# Reading an antibody interface with ribosomal protein eL24

The starting design is an antibody Fv that sits across its target, large ribosomal subunit protein eL24. The light chain mostly meets the middle of the target's sequence, while the heavy chain holds the C-terminal end and reaches one loop toward the middle. Every structure and binding outcome here comes from computation, with nothing measured in an experiment.

Target sequence: MPRSHQCSFCGEEVPPGTGIMYVKSDGSTLWFCSSKCRKNALKLRRDARKLKWTKYYQKEERAKI

Starting design: VH: EVQLVQSGAEVKKPGASVKVSCKASGYTFTNMWMHWVRQAPGQGLEWIGGINPGSGTTKYRRKFQGRVTMTADTSTSTVYMELSSLRSEDTAVYYCTRHDDSRPAGGLAYWGQGTLVTVSS VL: DVQVTQSPSSLSASVGDRVTITCRSSQSQLFLGYLDFLSWYLHKPGKAPQLLIYGASTRASGVPDRFSGSGSGTDFTLTISSLQPEDFATYYCLQNKDLPLTFGQGTKVEIK

The two are predicted to dock like this:
């Protein structure tokens, strides 16, 4: 089976043959399940821990240090 | 506008305790941790600890564990830091401070005016 | 705990000089590969510290363009492109990814 990737923003699995690969200037890669997640990470630079719809969401007390 | 207003200067003898207050306004008090940072004369900035005012959860730097207690009073939107068993090296300006939560990876943008604590024999 | 080391501990410079200060963290401050939790502060005696840079490279509101931040992960740099008289102060980096928060030991910038 082709390898799946974990979305670098929301943490959801990116099925084989889907998603967006972004290659950083140092050659390392980020994977995004959608353009929404790529935009949130790279353009908006949002902290995934503050968004309820991501797997990284922390309760108020942890996310707001 | 966010404001953090601290209690006034204190003079203490070695072995005593001091309790510094920090009254917060201009935001939802329970949404953000409050941190305490000090600077002793000739020394750098030193994080002492922080408190989640909503839950009362605290985290202290190891060197202060056992001597510091942080509490919060949600009815007055005030955080307290109590430091016990004072020594001369605890002479410092103490600040309360809070992160900017409106910016990704925001920094400590909001600071109290500082409270000088002098410990002298 | 994250250790944060600044270099140099002090420096002397003239008005108009380019100043660089480095900060090294024992653990990566890069969250999920795209967001660095590293901030820079200016501190003058008798005043509260002032946030200069957050997210490694973003200037805080009201901070002059001569201040810039760069780097990612474990190695970070604060640059003052043309030192002004009001820039004599001690500068600190802070890792603010998770608790305990950790300041660097500071860099004192003095006039020559």
């Amino acid at each position: 089976m082709p390898r799946s990737h974990q979305c670098s923003f929301c943490g959801e699995e990116v099925p084989p043959g889907t998603g967006i690969m972004y290659v950083k200037s140092d050659g390392s890669t980020l994977w995004f399940c959608s353009s929404k997640c790529r935009k949130n990470a790279l353009k908006l630079r949002r902290d995934a821990r503050k968004l309820k719809w991501t797997k990284y969401y922390q309760k108020e007390e942890r996310a707001k240090i | 506008e966010v404001q953090l207003v601290q209690s006034g200067a204190e003079v203490k003898k070695p072995g005593a305790s001091v309790k510094v207050s920090c009254k917060a306004s201009g935001y939802t008090f329970t949404n953000m941790w409050m941190h305490w940072v000090r600077q002793a004369p000739g020394q750098g900035l030193e994080w002492i600890g922080g408190i989640n005012p909503g839950s009362g959860t605290t985290k202290y730097r190891r060197k202060f564990q056992g001597r510091v207690t942080m509490t919060a009073d949600t009815s007055t939107s005030t955080v307290y830091m109590e430091l016990s068993s004072l020594r001369s090296e605890d002479t410092a300006v103490y600040y309360c401070t809070r992160h900017d939560d409106s910016r990704p990876a925001g920094g400590l943008a909001y600071w109290g005016q500082g409270t000088l604590v002098t410990v002298s024999s | 705990d994250v250790q944060v080391t600044q270099s140099p501990s002090s420096l002397s410079a003239s008005v108009g000089d380019r100043v660089t200060i480095t900060c090294r963290s024992s653990q990566s401050q890069l969250f999920l590969g795209y967001l660095d939790f590293l901030s820079w502060y200016l501190h003058k005696p008798g005043k509260a510290p002032q946030l200069l840079i957050y997210g490694a490279s973003t200037r805080a509101s009201g901070v002059p363009d001569r201040f810039s931040g760069s780097g990612s992960g474990t190695d970070f740099t604060l640059t003052i492109s043309s030192l002004q008289p009001e820039d004599f102060a001690t500068y600190y980096c802070l890792q603010n990814k998770d608790l305990p928060l950790t300041f660097g030991q500071g860099t004192k910038v003095e006039i020559k």

Residues are numbered sequentially along each chain, not by an antibody convention, and those labelled heavy or light belong to the binder. In CDR-L1, light F31 through L35 spread over target F9, K24, Y56 and the stretch from A41 to R49. Heavy W33 and its neighbours surround target E61, K64 and I65, while heavy P104 lies against target R45 and R46. Each design is built on and compared with the template, the best design so far.

## CDR-L1 and the surroundings of the target's tail

What happens with heavy N52→D / light L32→I / light L99→R? In the template, these residues rest against target E61, Y56 and I65, respectively.

The design ranks worse, and its placement on the target is uncertain. An aspartate beside target E61 could be repelled, and isoleucine may fit differently from leucine, but neither effect is tested separately here.

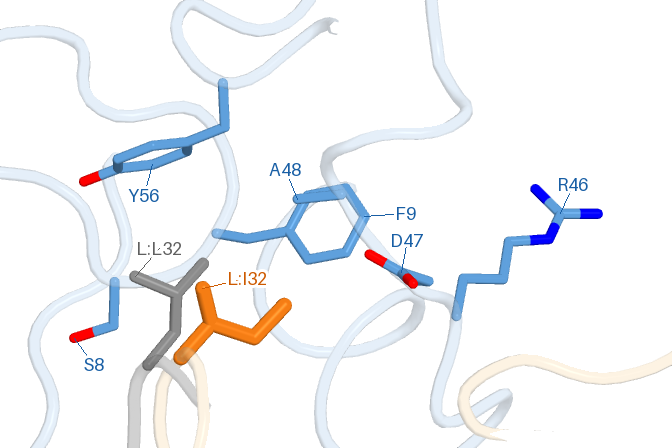
Light L32→I is overlaid on the template's pose near target F9 and Y56, with the old side chain gray, the new one orange and target residues blue. These views use one predicted model apiece and draw its polar contacts as dashes; the text follows the consensus of the predictions, so the two can differ.

How about heavy N31→T / light F31→Y / light Y34→Q? Heavy N31 only grazes target E60 and K64, and light F31 lies against target R49. Light Y34 nestles against target F9 and A41 and hydrogen-bonds with R45 and the backbone of R46.

These substitutions are expected to hurt, and no reliable bound arrangement emerges. Glutamine can hydrogen-bond but lacks tyrosine's broad ring, which is a plausible cause, though the other changes may contribute.

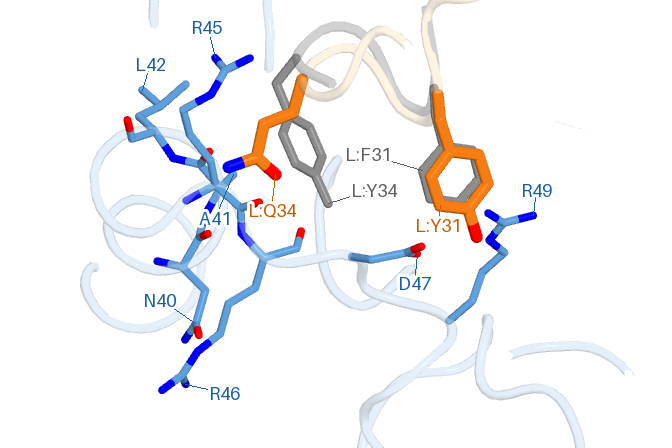
Light Y34→Q / light F31→Y is overlaid on the template's pose beside target A41, R45, R46 and R49.

What does light L32→D do alone, putting a charge where leucine touches target Y56?

It ranks far worse, with no dependable pose. The likely reason is that an aromatic ring suits a nonpolar neighbour, whereas aspartate pays heavily for giving up its surrounding water.

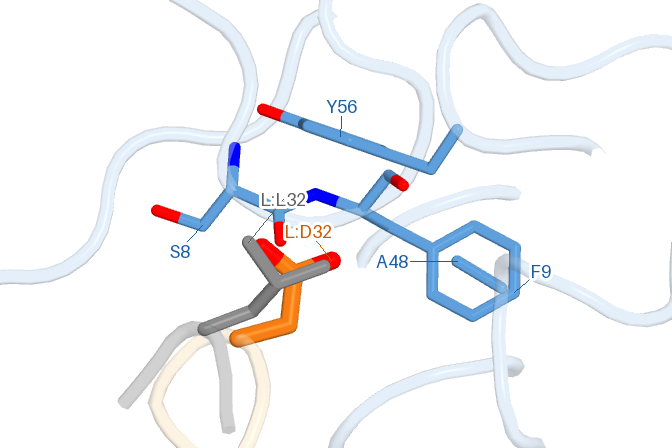
Light L32→D is laid onto the template's pose near target S8, F9, A48 and Y56.

Where does heavy N52→L / light L32→H / light G55→R land? Heavy N52 meets target E61, light L32 meets target Y56, and light G55 just reaches target R45.

Once more the design ranks worse, and its contacts cannot be assigned. Histidine is more polar than leucine, and the added arginine may be repelled by target R45, so either could be responsible.

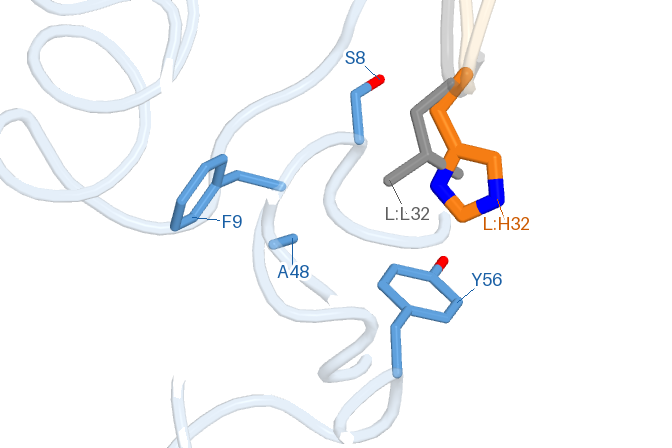
Light L32→H is shown with target S8, F9, A48 and Y56.

Light F31 lays its ring against target R49, so what follows from light F31→D, which offers that arginine an opposite charge?

Aspartate is expected to hurt, and the pose becomes uncertain. Arginine has a flat head and a hydrocarbon stem, both good partners for a ring. A short carboxylate probably loses that contact without being placed to form a salt bridge.

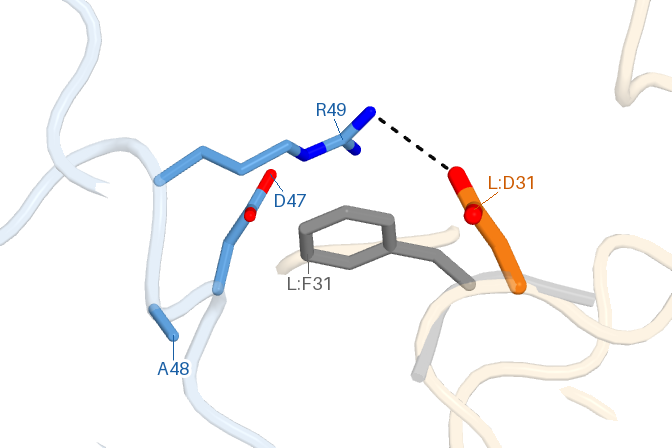
Light F31→D appears beside target D47, A48 and R49.

What about light L99→R by itself, replacing the leucine that touches target I65?

The ranking is about the same, so the template stays. The arginine forms a salt bridge with target E61, while heavy W33 and S55 lose their hydrogen bonds to that residue. Other gains include a salt bridge from heavy D101 to target K50. Gains and losses seem to cancel, which suggests that the first design suffers mainly from its other substitutions.

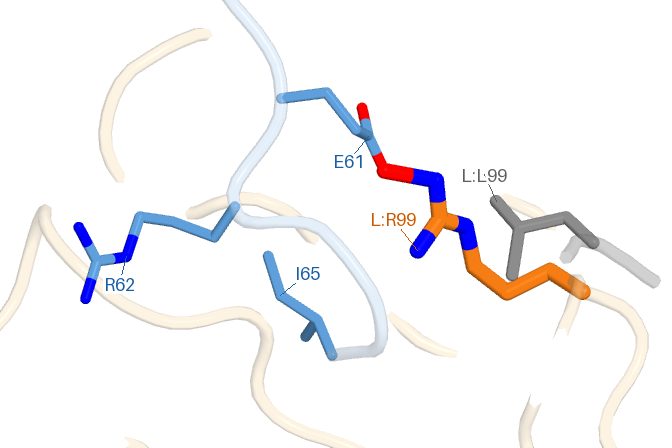
Light L99→R is shown with target E61, R62 and I65.

How does light Y34→W fare, with a larger ring where tyrosine meets target F9, A41, R45 and R46?

It ranks far worse and cannot be placed with confidence. Being aromatic is apparently not enough: tryptophan may be too bulky, and it cannot reproduce the geometry of tyrosine's hydroxyl.

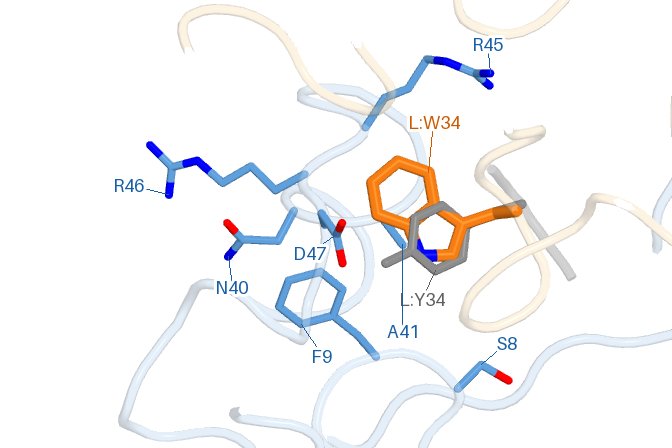
Light Y34→W is overlaid on the template's pose among target F9, A41, R45 and R46.

And heavy N31→G / heavy L108→F / light Y34→M? Heavy N31 skims target E60 and K64, heavy L108 has no lasting contact with the target, and light Y34 occupies the site by target F9 and A41.

This combination is expected to hurt greatly, and it leaves the pose unresolved. Methionine supplies neither ring nor hydroxyl, which fits the other results at light 34, although the heavy substitutions could also matter.

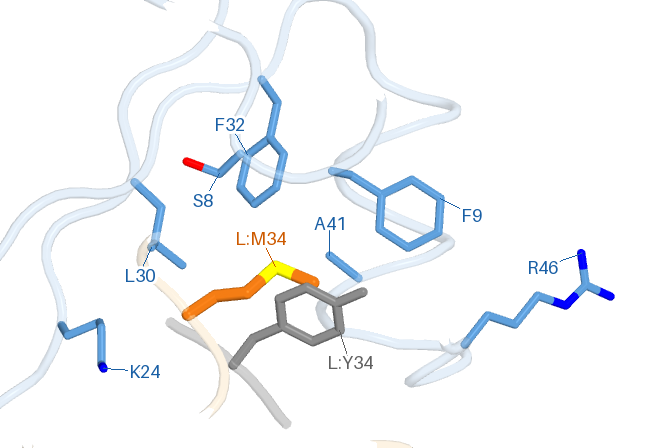
Light Y34→M is shown near target F9, K24, A41 and R46.

## The heavy loops and their light-chain neighbours

What comes of heavy W33→L / light G55→P / light L101→Y? Heavy W33 lies against target E61 and I65 and hydrogen-bonds to the backbones of E61 and K64. Light G55 brushes target R45, and light L101 has no regular partner on the target.

The design ranks better and becomes the template. The pose shifts: heavy L33 and K59 touch target I65, light Y34 gains a hydrogen bond to the backbone of target A48, and heavy M32 and H99 let go of the tail. Neither new light residue makes steady contact. They might shape their loops, but the contacts do not reveal which substitution helps.

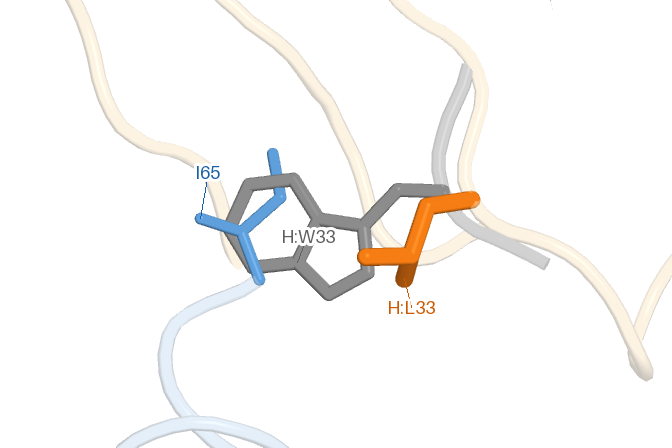
Heavy W33→L is shown beside target I65, with the old binder laid onto the new pose.

In CDR-H3, heavy P104 now leans on target R45, so what does heavy P104→T change?

Threonine is expected to help, and it is carried forward. It keeps the contact with target R45, while heavy T57 gains a hydrogen bond to target E61 and heavy R103 approaches the similarly charged target R46. Releasing proline's backbone constraint may let the interface settle enough to outweigh that repulsion.

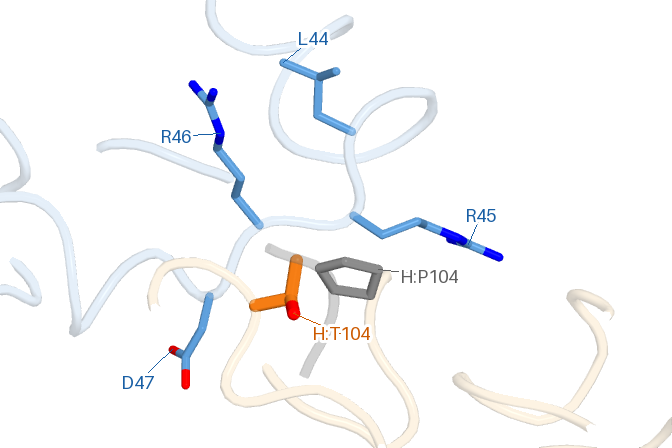
Heavy P104→T appears with target L44, R45, R46 and D47.

Which way does heavy L33→Y / heavy S55→T / light G33→A go? In this template heavy L33 touches target K64 and I65, heavy S55 hydrogen-bonds to target E61, and the backbone of light G33 bonds to target K24.

It ranks worse. Heavy Y33 keeps the tail contacts and, along with heavy N52, hydrogen-bonds to target E61, but heavy positions 55 and 57 lose their bonds to it. Light A33 retains the backbone bond. The reshuffling around the glutamate may be a poor trade, or alanine may strain the light loop.

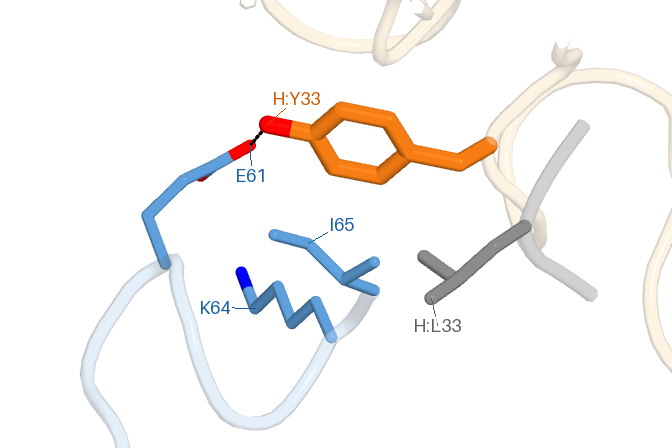
Heavy L33→Y is shown with target E61, K64 and I65.

What if the change is instead heavy L33→W / heavy H99→P? The leucine sits against target K64 and I65, while the histidine no longer has a steady contact.

This pair ranks better and enters the template. The restored tryptophan rests on target I65, and light Y101 now touches that residue and hydrogen-bonds to its backbone, though heavy T57 loses its bond to target E61. Heavy P99 makes no lasting contact, so any benefit from it is probably through loop shape. The two contributions cannot be separated.

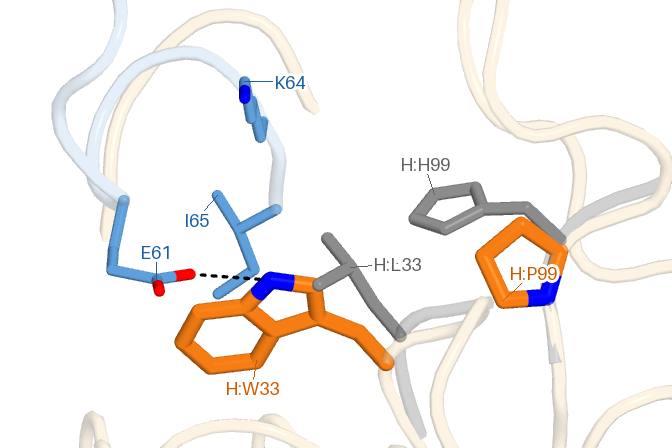
Heavy L33→W / heavy H99→P is shown near target E61, K64 and I65.

How does heavy N52→S / heavy T57→Y / light T58→F compare? Neither heavy residue now engages the target consistently, and light T58 only skirts target R45.

Together they are expected to help, and all three are kept. Heavy S52 hydrogen-bonds to target E61, heavy Y57 lies against target R62, and light F58 covers target R45. Heavy W33 adds contacts with target R62 and K64, while light Y101 releases target I65. Rings against arginines and a compact donor beside glutamate plausibly share the credit.

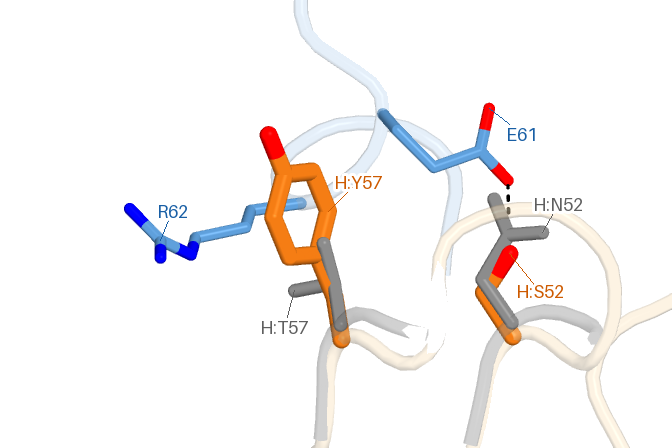
Heavy N52→S / heavy T57→Y appears beside target E61 and R62.

## The light loops and the arginine-rich patch

What is the effect of light F31→W / light P55→A? The phenylalanine contacts target R49, and the proline has by now settled against target R45.

The design ranks far worse. Light W31 reaches both target R49 and Y56, but light A55 makes no steady contact. Farther away, heavy W33 loses target R62, heavy H35 loses target I65, and heavy S52 loses its bond to target E61. Either substitution may shift the Fv enough to loosen its modelled hold on the tail.

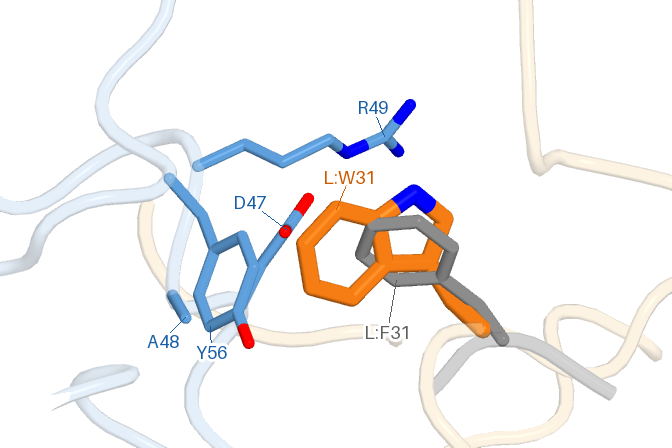
Light F31→W is shown with target D47, A48, R49 and Y56.

Light G33 bonds to target K24 through its backbone, so what happens when light G33→L gives it a side chain?

Leucine is expected to hurt badly. The pose moves, the backbone bond switches to target R49, and heavy W33 and S52 lose contacts with the tail. This turn probably needs glycine's small size or flexibility, a reading consistent with the earlier design containing alanine.

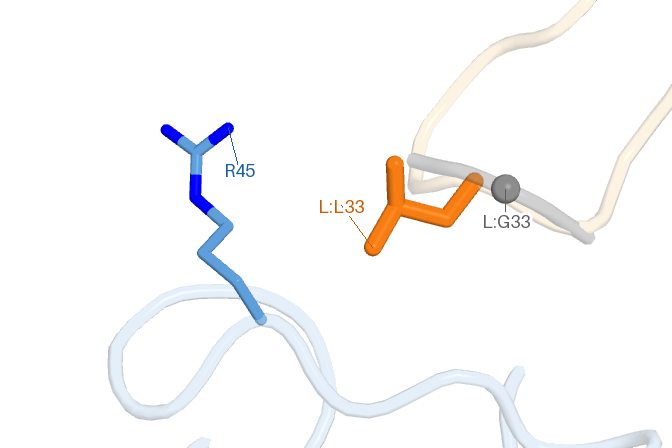
Light G33→L is shown near target R45, with the old binder laid onto the new pose.

What about heavy R103→Y / light Y34→F / light P55→G? Heavy R103 touches target L51 and, despite the shared charge, R46, and it bonds backbone to backbone with target D47. Light Y34 meets target F9, A41 and R46 and hydrogen-bonds to the backbones of R46 and A48. Light P55 rests on target R45.

The result ranks far worse, with no trustworthy pose. Phenylalanine lacks the hydroxyl that bonds to the target's backbone, making it a reasonable suspect, but losing the arginine or proline may also be costly.

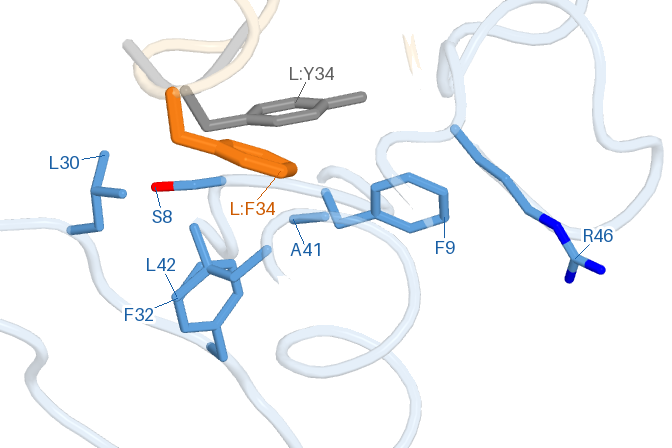
Light Y34→F is overlaid on the template's pose near target F9, A41, L42 and R46.

## The interface as a whole

The best design carries heavy N52→S / heavy T57→Y / heavy H99→P / heavy P104→T / light G55→P / light T58→F / light L101→Y. It ranks far better than the start, and its interface is predicted with confidence.

Final design: VH: EVQLVQSGAEVKKPGASVKVSCKASGYTFTNMWMHWVRQAPGQGLEWIGGISPGSGYTKYRRKFQGRVTMTADTSTSTVYMELSSLRSEDTAVYYCTRPDDSRTAGGLAYWGQGTLVTVSS VL: DVQVTQSPSSLSASVGDRVTITCRSSQSQLFLGYLDFLSWYLHKPGKAPQLLIYPASFRASGVPDRFSGSGSGTDFTLTISSLQPEDFATYYCLQNKDLPYTFGQGTKVEIK

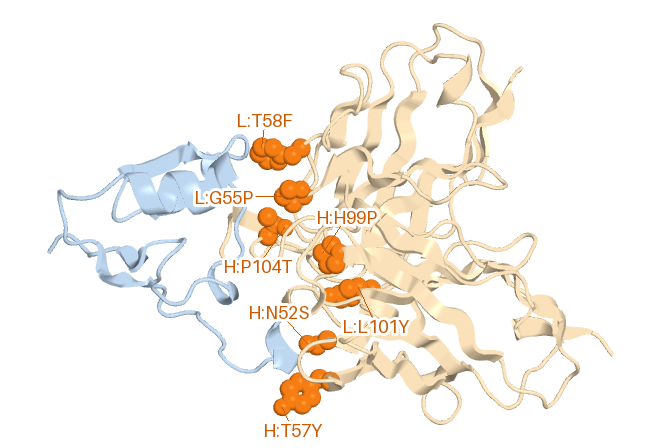
The final complex shows the target in pale blue and the binder in pale orange, with side chains that differ from the start as orange spheres.

The predictions favor keeping CDR-L1 as it begins: light F31 against target R49, nonpolar light L32 against target Y56, and glycine at light 33. Light Y34 offers a ring to target F9 and A41 and a hydroxyl to the nearby backbone. Light L35, P55 and F58 provide nonpolar surface around target R45, and in CDR-H3 threonine is preferred to proline at heavy 104.

At the tail, the favored arrangement has heavy W33, heavy H35 and light L99 around target I65, a small hydrogen-bond donor at heavy 52 for target E61, and a ring at heavy 57 for target R62. Of the retained substitutions, only heavy P104→T is tested alone, so the rest are supported as combinations.

The predictions argue against aspartate at light 31 or 32, bulk at light 33, and replacing the tyrosine at light 34. Although this target is rich in positive charge, the best-ranked design meets its arginines chiefly with rings, nonpolar side chains and hydrogen bonds to the backbone.